What improves a nanobody against a DUF6626 protein

The target is a DUF6626 family protein from Aurantimonas.

Target sequence: MKISDVYRELSSAEFARSQLEFSEIWLGRSKRYYSHLLAEGREPGIGTLIALEGRLRRQAGIAVQPEDRELLRRLGQRLRLHIETRGLIRAHRTRAGISTAESESLDRPRT

Starting nanobody, numbered sequentially along the chain: QVQLQESGGGLVQPGGSLRLSCAASGTIFSLIFSGWYRQAPGKERELVASIIVNGRADYAESVEGRFTISRDNVKNTLYLQMNSLKPEDTAMYYCRDGNTNSWGQGTQVTVSS

This is the structural model for those sequences.
């Protein structure tokens, strides 16, 4: 799941009418944040994704139409799974071994 | 954080009208969904109307055709025009936007003969 998938679905439903609006309202960042991510080929950090998930969930609670609720809930669930998967991958890498930076430490003698 | 203040409730006869207002302090209303809920004594809160930023409004079946939600983005205010009021509309009314997790004090609407 990429952030551009979320933008596309929200834009299609008219919940984000521009990249500027998506940045400010949904991502809680400056107006050009999303366009800069796209230009650099980057994805948002975990904190921005958590904020987005919260907004999707809260907006679903105010949507009267079932189709709007279903879309927003589905996006929120997919995003939550994505966030959890990133957390599990990070925890596994930390538990499984020493980072490359630690392995290259100059204070580590050779035996 | 946004603070919301409901006003405009009161006592009216069946068939009467009221206009509720919801003023936001602090940050601007969420630009996606804003809405009105109501809670009658002994019942759960229910969503009665919502409006999205492009002006599309949606209504619960029980109030459709009688209630009109609107927002004024310049005044940072959400409105609920309630016409043809019935005794079953008696409730505490609350506003909400999609960026707040807290409820205001609400405004009481009482419809009785």
């Amino acid at each position: 799941m990429k952030i551009s998938d979320v933008y596309r679905e929200l834009s299609s439903a008219e919940f984000a009418r521009s990249q500027l609006e998506f940045s400010e309202i949904w991502l809680g960042r400056s107006k050009r944040y999303y366009s800069h991510l796209l230009a650099e080929g980057r994805e948002p950090g975990i904190g921005t994704l958590i904020a987005l998930e919260g907004r999707l969930r809260r907006q679903a609670g105010i949507a009267v139409q079932p189709e709007d609720r279903e879309l927003l809930r589905r996006l929120g669930q997919r995003l939550r799974l994505h966030i959890e998967t990133r957390g599990l991958i990070r925890a596994h890498r930390t538990r499984a071994g020493i980072s490359t930076a630690e392995s290259e430490s100059l204070d580590r003698p050779r035996t | 954080q946004v603070q919301l203040q409901e006003s405009g409730g009161g006592l009216v006869q069946p068939g009467g009208s009221l206009r509720l207002s919801c003023a936001a302090s602090g940050t601007i209303f969420s630009l996606i969904f804003s809405g009105w809920y109501r809670q009658a004594p002994g019942k759960e809160r229910e969503l009665v109307a919502s409006i999205i930023v492009n002006g599309r409004a949606d209504y619960a079946e029980s109030v459709e055709g009688r209630f009109t939600i609107s927002r004024d983005n310049v005044k940072n205010t959400l409105y609920l025009q309630m016409n043809s009021l019935k005794p079953e509309d008696t409730a505490m009314y609350y506003c909400r936007d999609g960026n707040t997790n807290s409820w205001g004090q609400g405004t009481q609407v009482t419809v009785s003969s």

Every structure and binding effect here is inferred by computation, not observed.

1. Q: The starting binder has no reliable pose, so Ile32 in CDR1 and Arg56 in CDR2 have no known partners. After Ile32Pro and Arg56Asn, how well does it bind?

A: Probably less well. It still finds no definite placement, so contacts cannot explain the drop. The start remains the current lead.

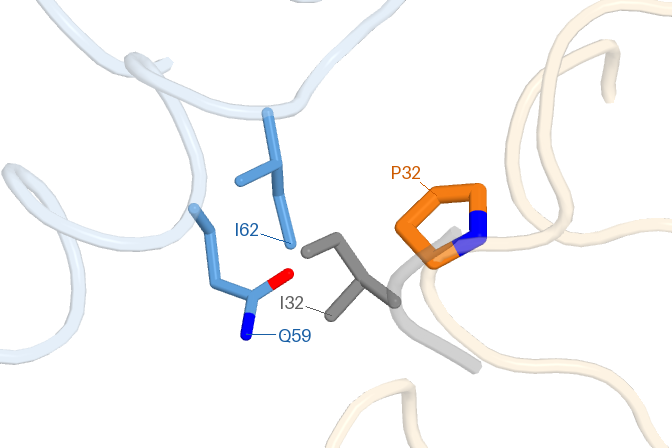
Ile32Pro near target Gln59 and Ile62, with the old binder overlaid on the new pose; close-ups show old side chains gray, new ones orange and target residues blue. The close-ups each come from a single predicted structure, whose polar contacts are dashed; the text follows the consensus of the predictions, so the two can differ.

2. Q: The binder's Phe29 and Tyr59 likewise lack known partners. What do Phe29Met and Tyr59Arg do to the complex?

A: They are predicted to strengthen it, and both are kept. A credible pose emerges, with Arg59 grazing the target's Val64 and Gln65 and Met29 making no lasting contact. Neither mutation can be credited alone.

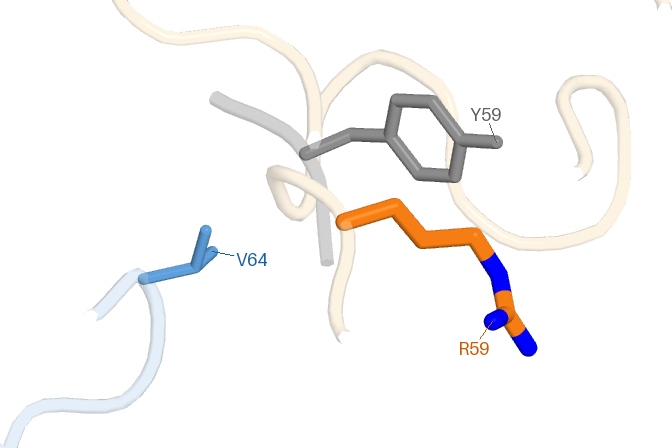
Tyr59Arg beside target Val64.

3. Q: Binder Ser50 hydrogen-bonds to the target's Ile62 backbone. Asp58 rests on the target's Val64 and Gln65, Arg59 grazes them, and Asn99 in CDR3 brushes target Arg58. If we can afford only improvements, does Ser50Arg with Asp58Phe, Arg59Lys and Asn99Tyr qualify?

A: No, predicted binding falls sharply and the pose becomes uncertain. A long arginine may not fit where serine meets the target's backbone, though any of these mutations could contribute.

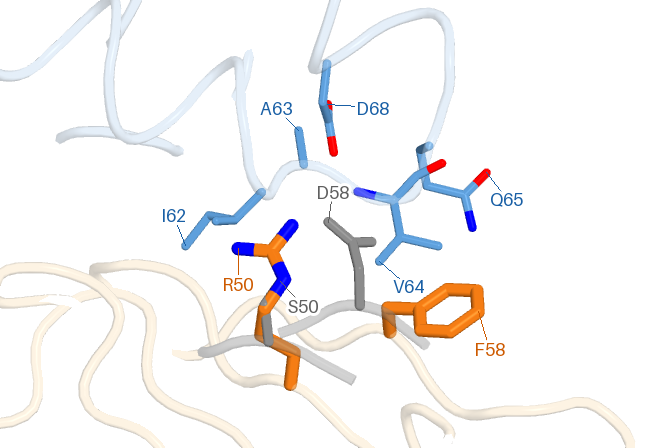
Asp58Phe and Ser50Arg near target Ile62, Val64, Gln65 and Asp68.

4. Q: Binder Asp58 packs against the target's Val64 and Gln65 but lies near its similarly charged Asp68. After Asp58Ser alone, how well does the nanobody bind?

A: Probably less well, with no dependable pose. In this background, aspartate's packing may be worth more than relief from repulsion.

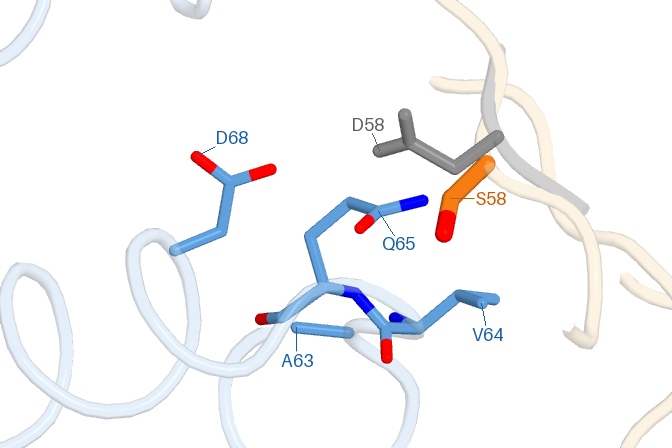
Asp58Ser overlaid on the earlier pose, near target Val64, Gln65 and Asp68.

5. Q: Binder Ile32 just reaches Ile25, in a target helix. What does Ile32Leu do to the complex?

A: It strengthens it in the prediction and is carried forward. Leu32 lightly touches both Ile25 and Arg55 of the target, and binder Asn99 gains a backbone hydrogen bond to target Arg58. Leucine branches farther from the backbone, which may suit this surface.

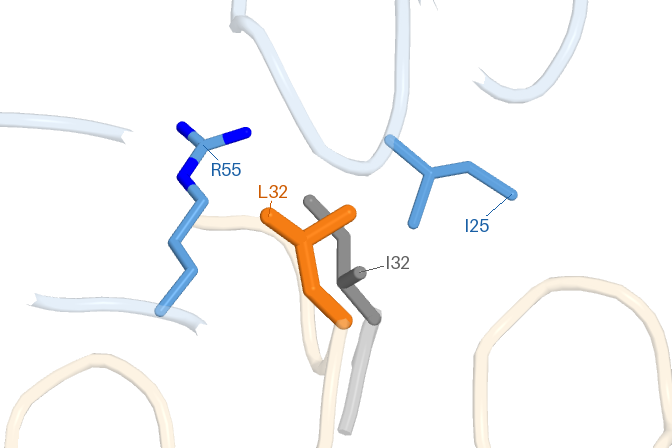
Ile32Leu with target Ile25 and Arg55.

6. Q: Binder Gly35 has no steady partner, while Asn54 hydrogen-bonds to the target's Arg17 and Glu21, and Asp58 to its Gln65. Binder Arg56 bonds to the target's Ala13 backbone, packs on Glu14 and Phe15, and forms a salt bridge with Asp68. Do Gly35Ser, Asn54Glu, Arg56Phe and Asp58Gly together earn a place in our budget?

A: No, modelled binding drops steeply and no clear pose survives. Phenylalanine cannot form the salt bridge, and glutamate may repel the target's Glu21, but these effects are not separated.

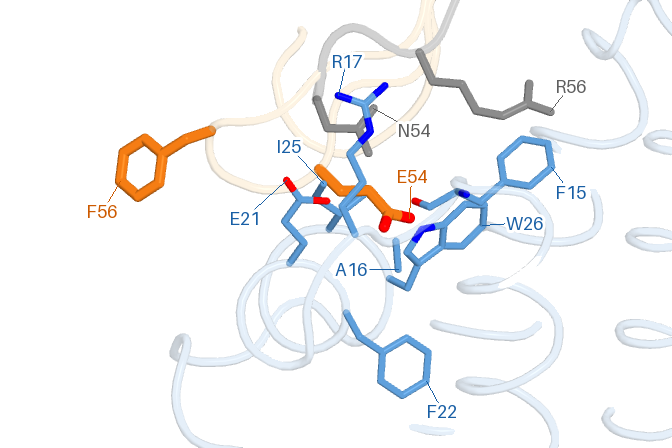
Arg56Phe and Asn54Glu overlaid on the earlier pose, near target Phe15, Arg17 and Glu21.

7. Q: Binder Asn54 lies against the target's Arg17 and Glu21, bonding to Arg17 through its backbone and also to Glu21. After Asn54Lys alone, how good is binding?

A: Probably far poorer, and the placement becomes unreliable. Lysine might seem a natural partner for Glu21, but this site appears to prefer a short, neutral hydrogen bonder to a long, charged one.

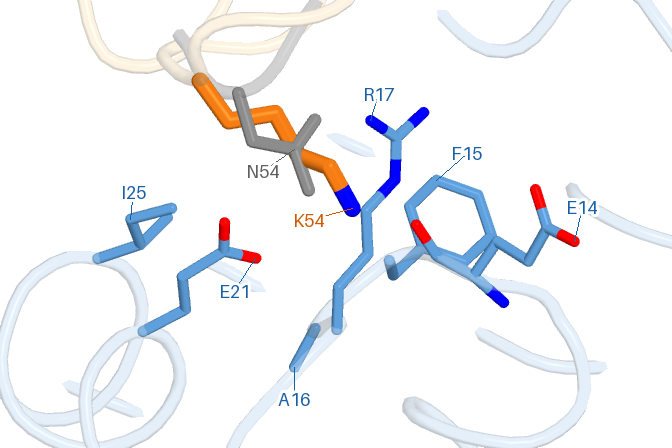
Asn54Lys overlaid on the earlier pose, near target Phe15, Arg17 and Glu21.

8. Q: Binder Phe33 lies against the target's Ile25, Trp26, Arg55 and Gln59, and Val53 against Ile25. Binder Asp58 and Arg59 meet its Val64 and Gln65. What do Phe33Tyr, Val53Ile, Asp58Asn and Arg59Tyr do to the complex?

A: They are predicted to weaken it greatly, leaving no settled pose. The added hydroxyl at 33 or extra carbon at 53 may crowd the packing around target Ile25, though the cause is unresolved.

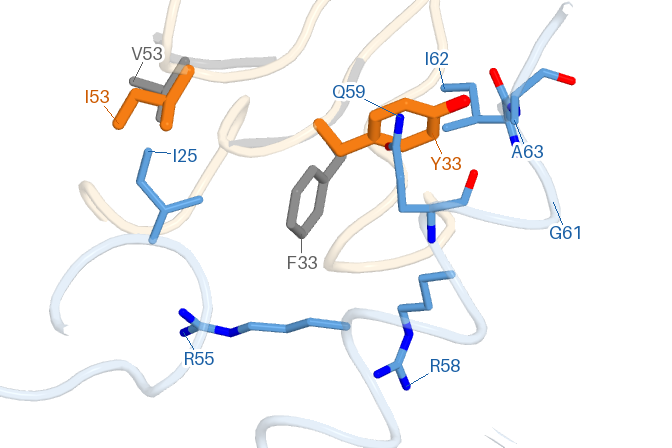
Phe33Tyr and Val53Ile overlaid on the earlier pose, near target Ile25, Arg55 and Gln59.

9. Q: Binder Arg56 links the target's Ala13, Glu14 and Phe15 with its Asp68. If only gains are worth paying for, does Arg56Lys qualify?

A: Yes, predicted binding rises greatly, making this the current lead. Lysine keeps the hydrogen bond, packing and salt bridge, while framework Tyr37 now packs on target Ile62. Positive charge seems to suit the site, but the nearly unchanged contacts hardly explain so large a gain.

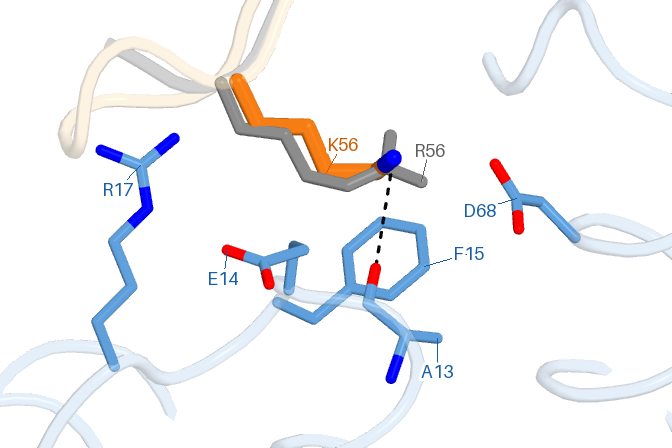
Arg56Lys among target Ala13, Glu14, Phe15 and Asp68.

10. Q: Binder Ser34 grazes the target's Ile62, and Gly98 its Arg58 and Ile62. Binder Lys56 pairs with target Asp68, and Asp58 rests on Val64 and Gln65 nearby. After Ser34Val, Lys56Arg, Asp58Ser and Gly98Ala, how well does it bind?

A: Probably better, and all four are kept. Ala98 packs on target Ile62, Val34 brushes it, and Arg56 retains lysine's contacts. Ser58 lightly touches the target's Val64, Gln65 and Asp68 without repulsion. Binder Arg59 gains a backbone hydrogen bond to Gln65, while Asn99 loses its backbone bond to target Arg58.

More nonpolar cover for Ile62 may help, though no mutation is isolated. Asp58Ser lost on its own in step 4, so its companions or background evidently matter.

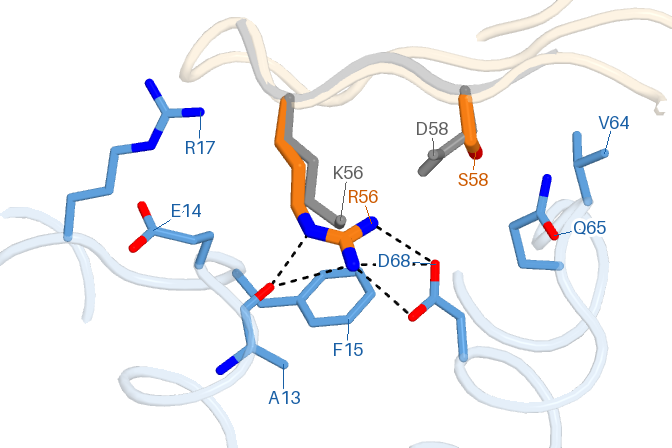
Lys56Arg and Asp58Ser near target Glu14, Phe15, Gln65 and Asp68.

11. Q: Binder Leu32 now packs on the target's Arg55, and the backbone of Arg59 bonds to its Gln65. What do Leu32Ile and Arg59Tyr do to the complex?

A: They weaken it, by prediction, so neither stays. Tyr59 keeps the backbone bond, but Ile32 only skims the target's Ile25 and Arg55. Binder Ser58 gains packing on target Val64, while Phe33 loses it on target Arg58 and Ser50 on Ile62. This fits the preference for leucine in step 5.

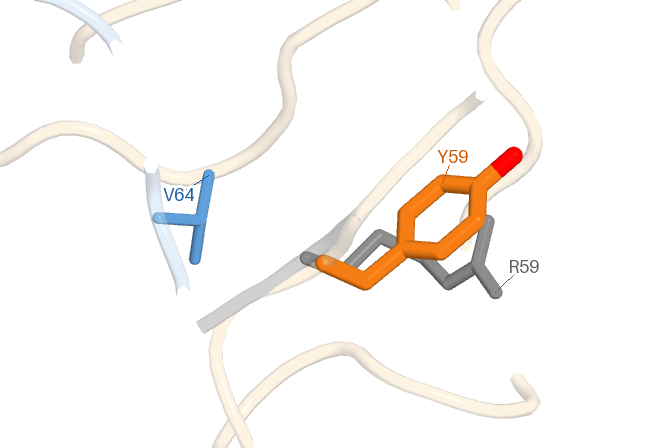
Arg59Tyr beside target Val64.

12. Q: Binder Val53 rests on the target's Ile25, and Ala98 on its Ile62. Does Val53Phe with Ala98Gly make the cut as an improvement?

A: No, computed binding is far lower, with no trustworthy pose. The ring may be too large beside Ile25, and glycine removes the methyl group that met Ile62. Either could be responsible.

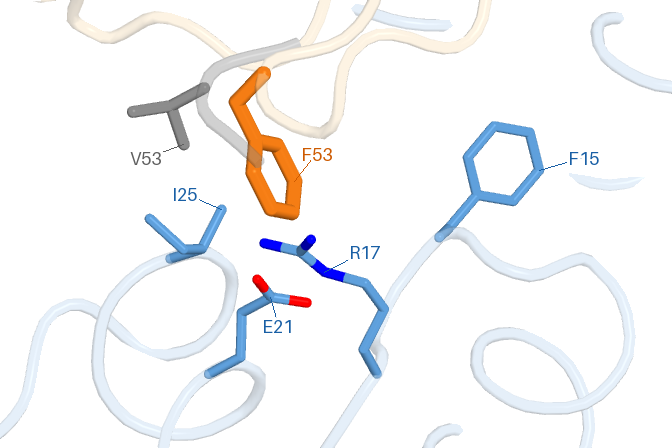
Val53Phe near target Phe15, Glu21 and Ile25.

13. Q: Binder Ser50 packs on the target's Ile62 and bonds to its backbone, while Arg96 brushes its Gly61 and Ile62. After Ser50Gly and Arg96Thr, how well does the nanobody bind?

A: Probably much less well, and its position is left undefined. Losing serine's hydroxyl is a plausible cause, although Arg96Thr may share the blame.

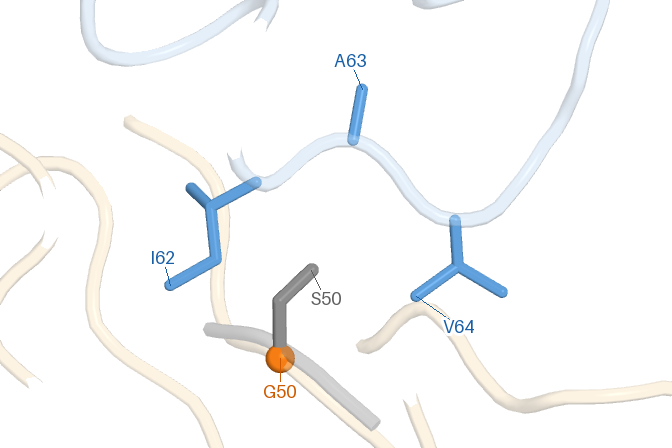
Ser50Gly overlaid on the earlier pose, near target Ile62, Ala63 and Val64.

14. Q: Binder Phe33 sits against the target's Trp26, Arg55, Arg58 and Gln59, and Ile52 against its Phe15. What do Phe33Leu and Ile52Pro do to the complex?

A: They are expected to weaken it severely, and no convincing pose remains. Leucine lacks the ring's broad face, and proline may distort CDR2.

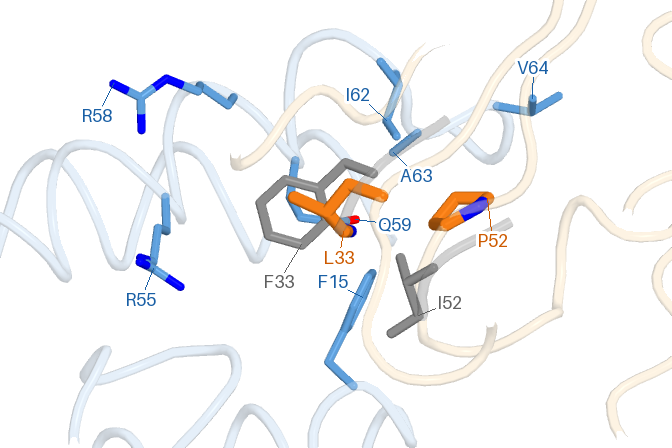
Phe33Leu and Ile52Pro near target Phe15, Arg55, Arg58 and Gln59.

15. Q: Binder Gly55 lightly touches the target's Arg17, and Arg59 bonds through its backbone to Gln65. Would a budget reserved for gains cover Gly55Val with Arg59Ile?

A: No, predicted binding falls a long way. Val55 packs on target Arg17, Ser58 packs on Val64, and Ile59 keeps the backbone bond. However, binder Leu32 loses its packing on target Arg55, Tyr37 its packing on Ile62, and Asn54 its bond to the Glu14 backbone. The loop may need glycine's flexibility, though that is not tested alone.

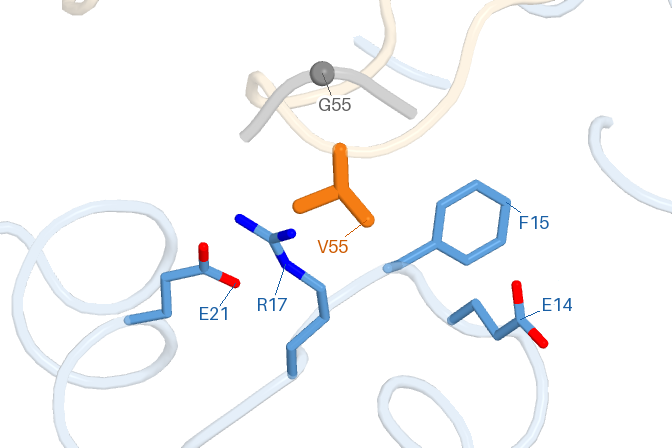
Gly55Val near target Glu14, Phe15, Arg17 and Glu21.

16. Q: Binder Met29 has no steady contact with the target. After Met29Ile, how good is binding?

A: Probably far poorer. Ile29 has no steady contact either, yet the pose shifts. Binder Ile52 gains packing on the target's Gln59, Ile62 and Ala63, while Leu32, Tyr37 and Asn54 lose the same contacts as in step 15. Position 29 may act indirectly, by shaping CDR1.

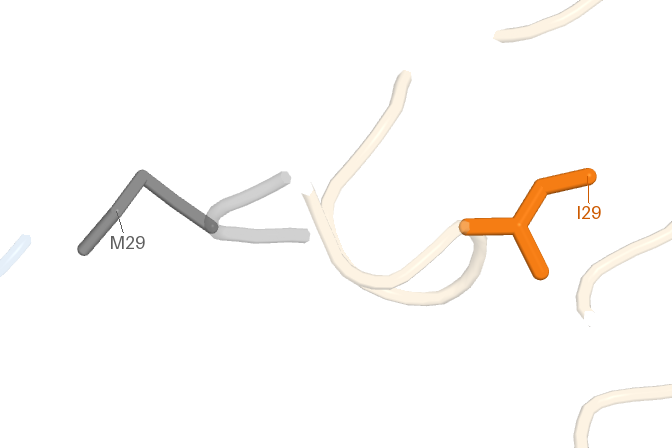
Met29Ile with the old binder overlaid on the new pose and no target residue close enough to draw.

17. Q: Binder Asn99 packs on and hydrogen-bonds to the target's Arg58. What does Asn99Gln do to the complex?

A: Nothing notable is predicted, and the current lead stays. Gln99 merely skims the target's Arg55 and Arg58, while binder Phe33 trades packing on Arg58 for Ile25. The lost hydrogen bond seems dispensable, or is offset.

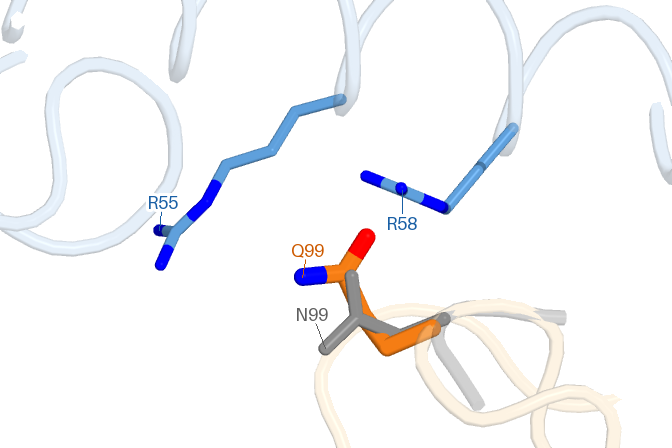
Asn99Gln beside target Arg55 and Arg58.

18. Q: Binder Met29 has no lasting partner, and Leu32 packs on the target's Arg55. Is Met29Phe with Leu32Ile an improvement worth funding?

A: No, modelled binding drops sharply and the pose is in doubt. Both mutations restore starting residues, plausibly undoing a favorable CDR1 shape.

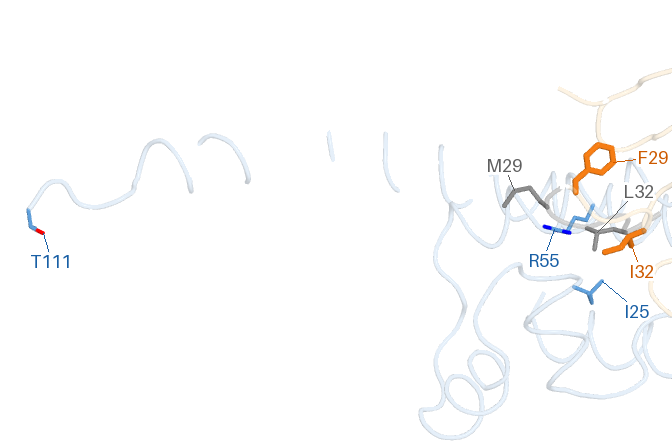
Leu32Ile and Met29Phe with target Ile25, Arg55 and Thr111.

19. Q: Binder Leu32 meets the target's Arg55, Val34 and Ser50 meet its Ile62, and Ser58 grazes its Val64, Gln65 and Asp68. After Leu32Phe, Val34Leu, Ser50Thr and Ser58Asn, how well does it bind?

A: Probably much less well, with no reliable placement. Every replacement is larger, so crowding is a reasonable guess.

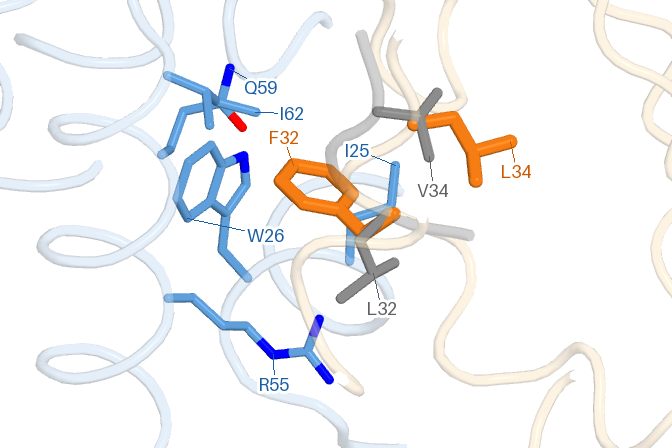
Leu32Phe and Val34Leu near target Ile25, Trp26, Arg55 and Ile62.

The best design comes from step 10: QVQLQESGGGLVQPGGSLRLSCAASGTIMSLLFVGWYRQAPGKERELVASIIVNGRASRAESVEGRFTISRDNVKNTLYLQMNSLKPEDTAMYYCRDANTNSWGQGTQVTVSS

It carries Phe29Met, Ile32Leu, Ser34Val, Asp58Ser, Tyr59Arg and Gly98Ala, with position 56 back at arginine. It is predicted to bind far better than the start, through a well-defined interface.

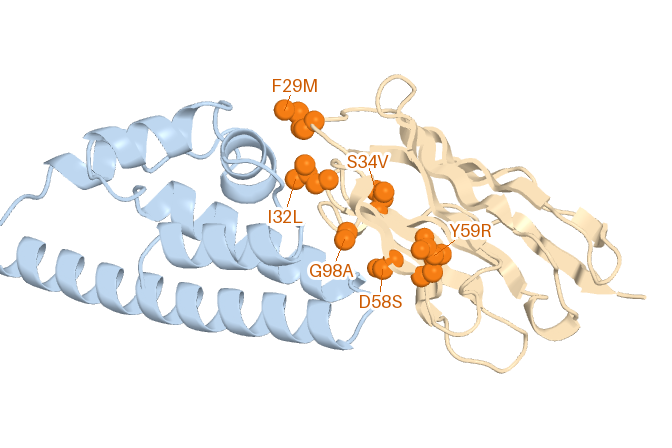
The final complex, with the target pale blue, the binder pale orange and side chains that differ from the start as orange spheres.

What does this target want? The predictions favor close packing around its Ile62, supplied by the binder's Tyr37, Leu47, Ala98 and a small, hydrogen-bonding Ser50. Against the target's helices, they favor Leu32 on Arg55, the Phe33 ring on Trp26, Arg55, Arg58 and Gln59, and a compact Val53 on Ile25. Binder Ile52 covers target Phe15, a neutral Asn54 bonds to Glu21 and the neighboring loop, and arginine or lysine at 56 pairs with Asp68. Binder position 59 holds target Gln65 through its backbone, and position 99 accepts either amide.

The predictions disfavor lysine at binder position 54, isoleucine at 32, and isoleucine in place of Met29, even though that residue makes no steady contact. Less certainly, because these mutations come in groups, they argue against added bulk at 50, 53 or 55, proline at 32 or 52, and losing the positive charge at 56.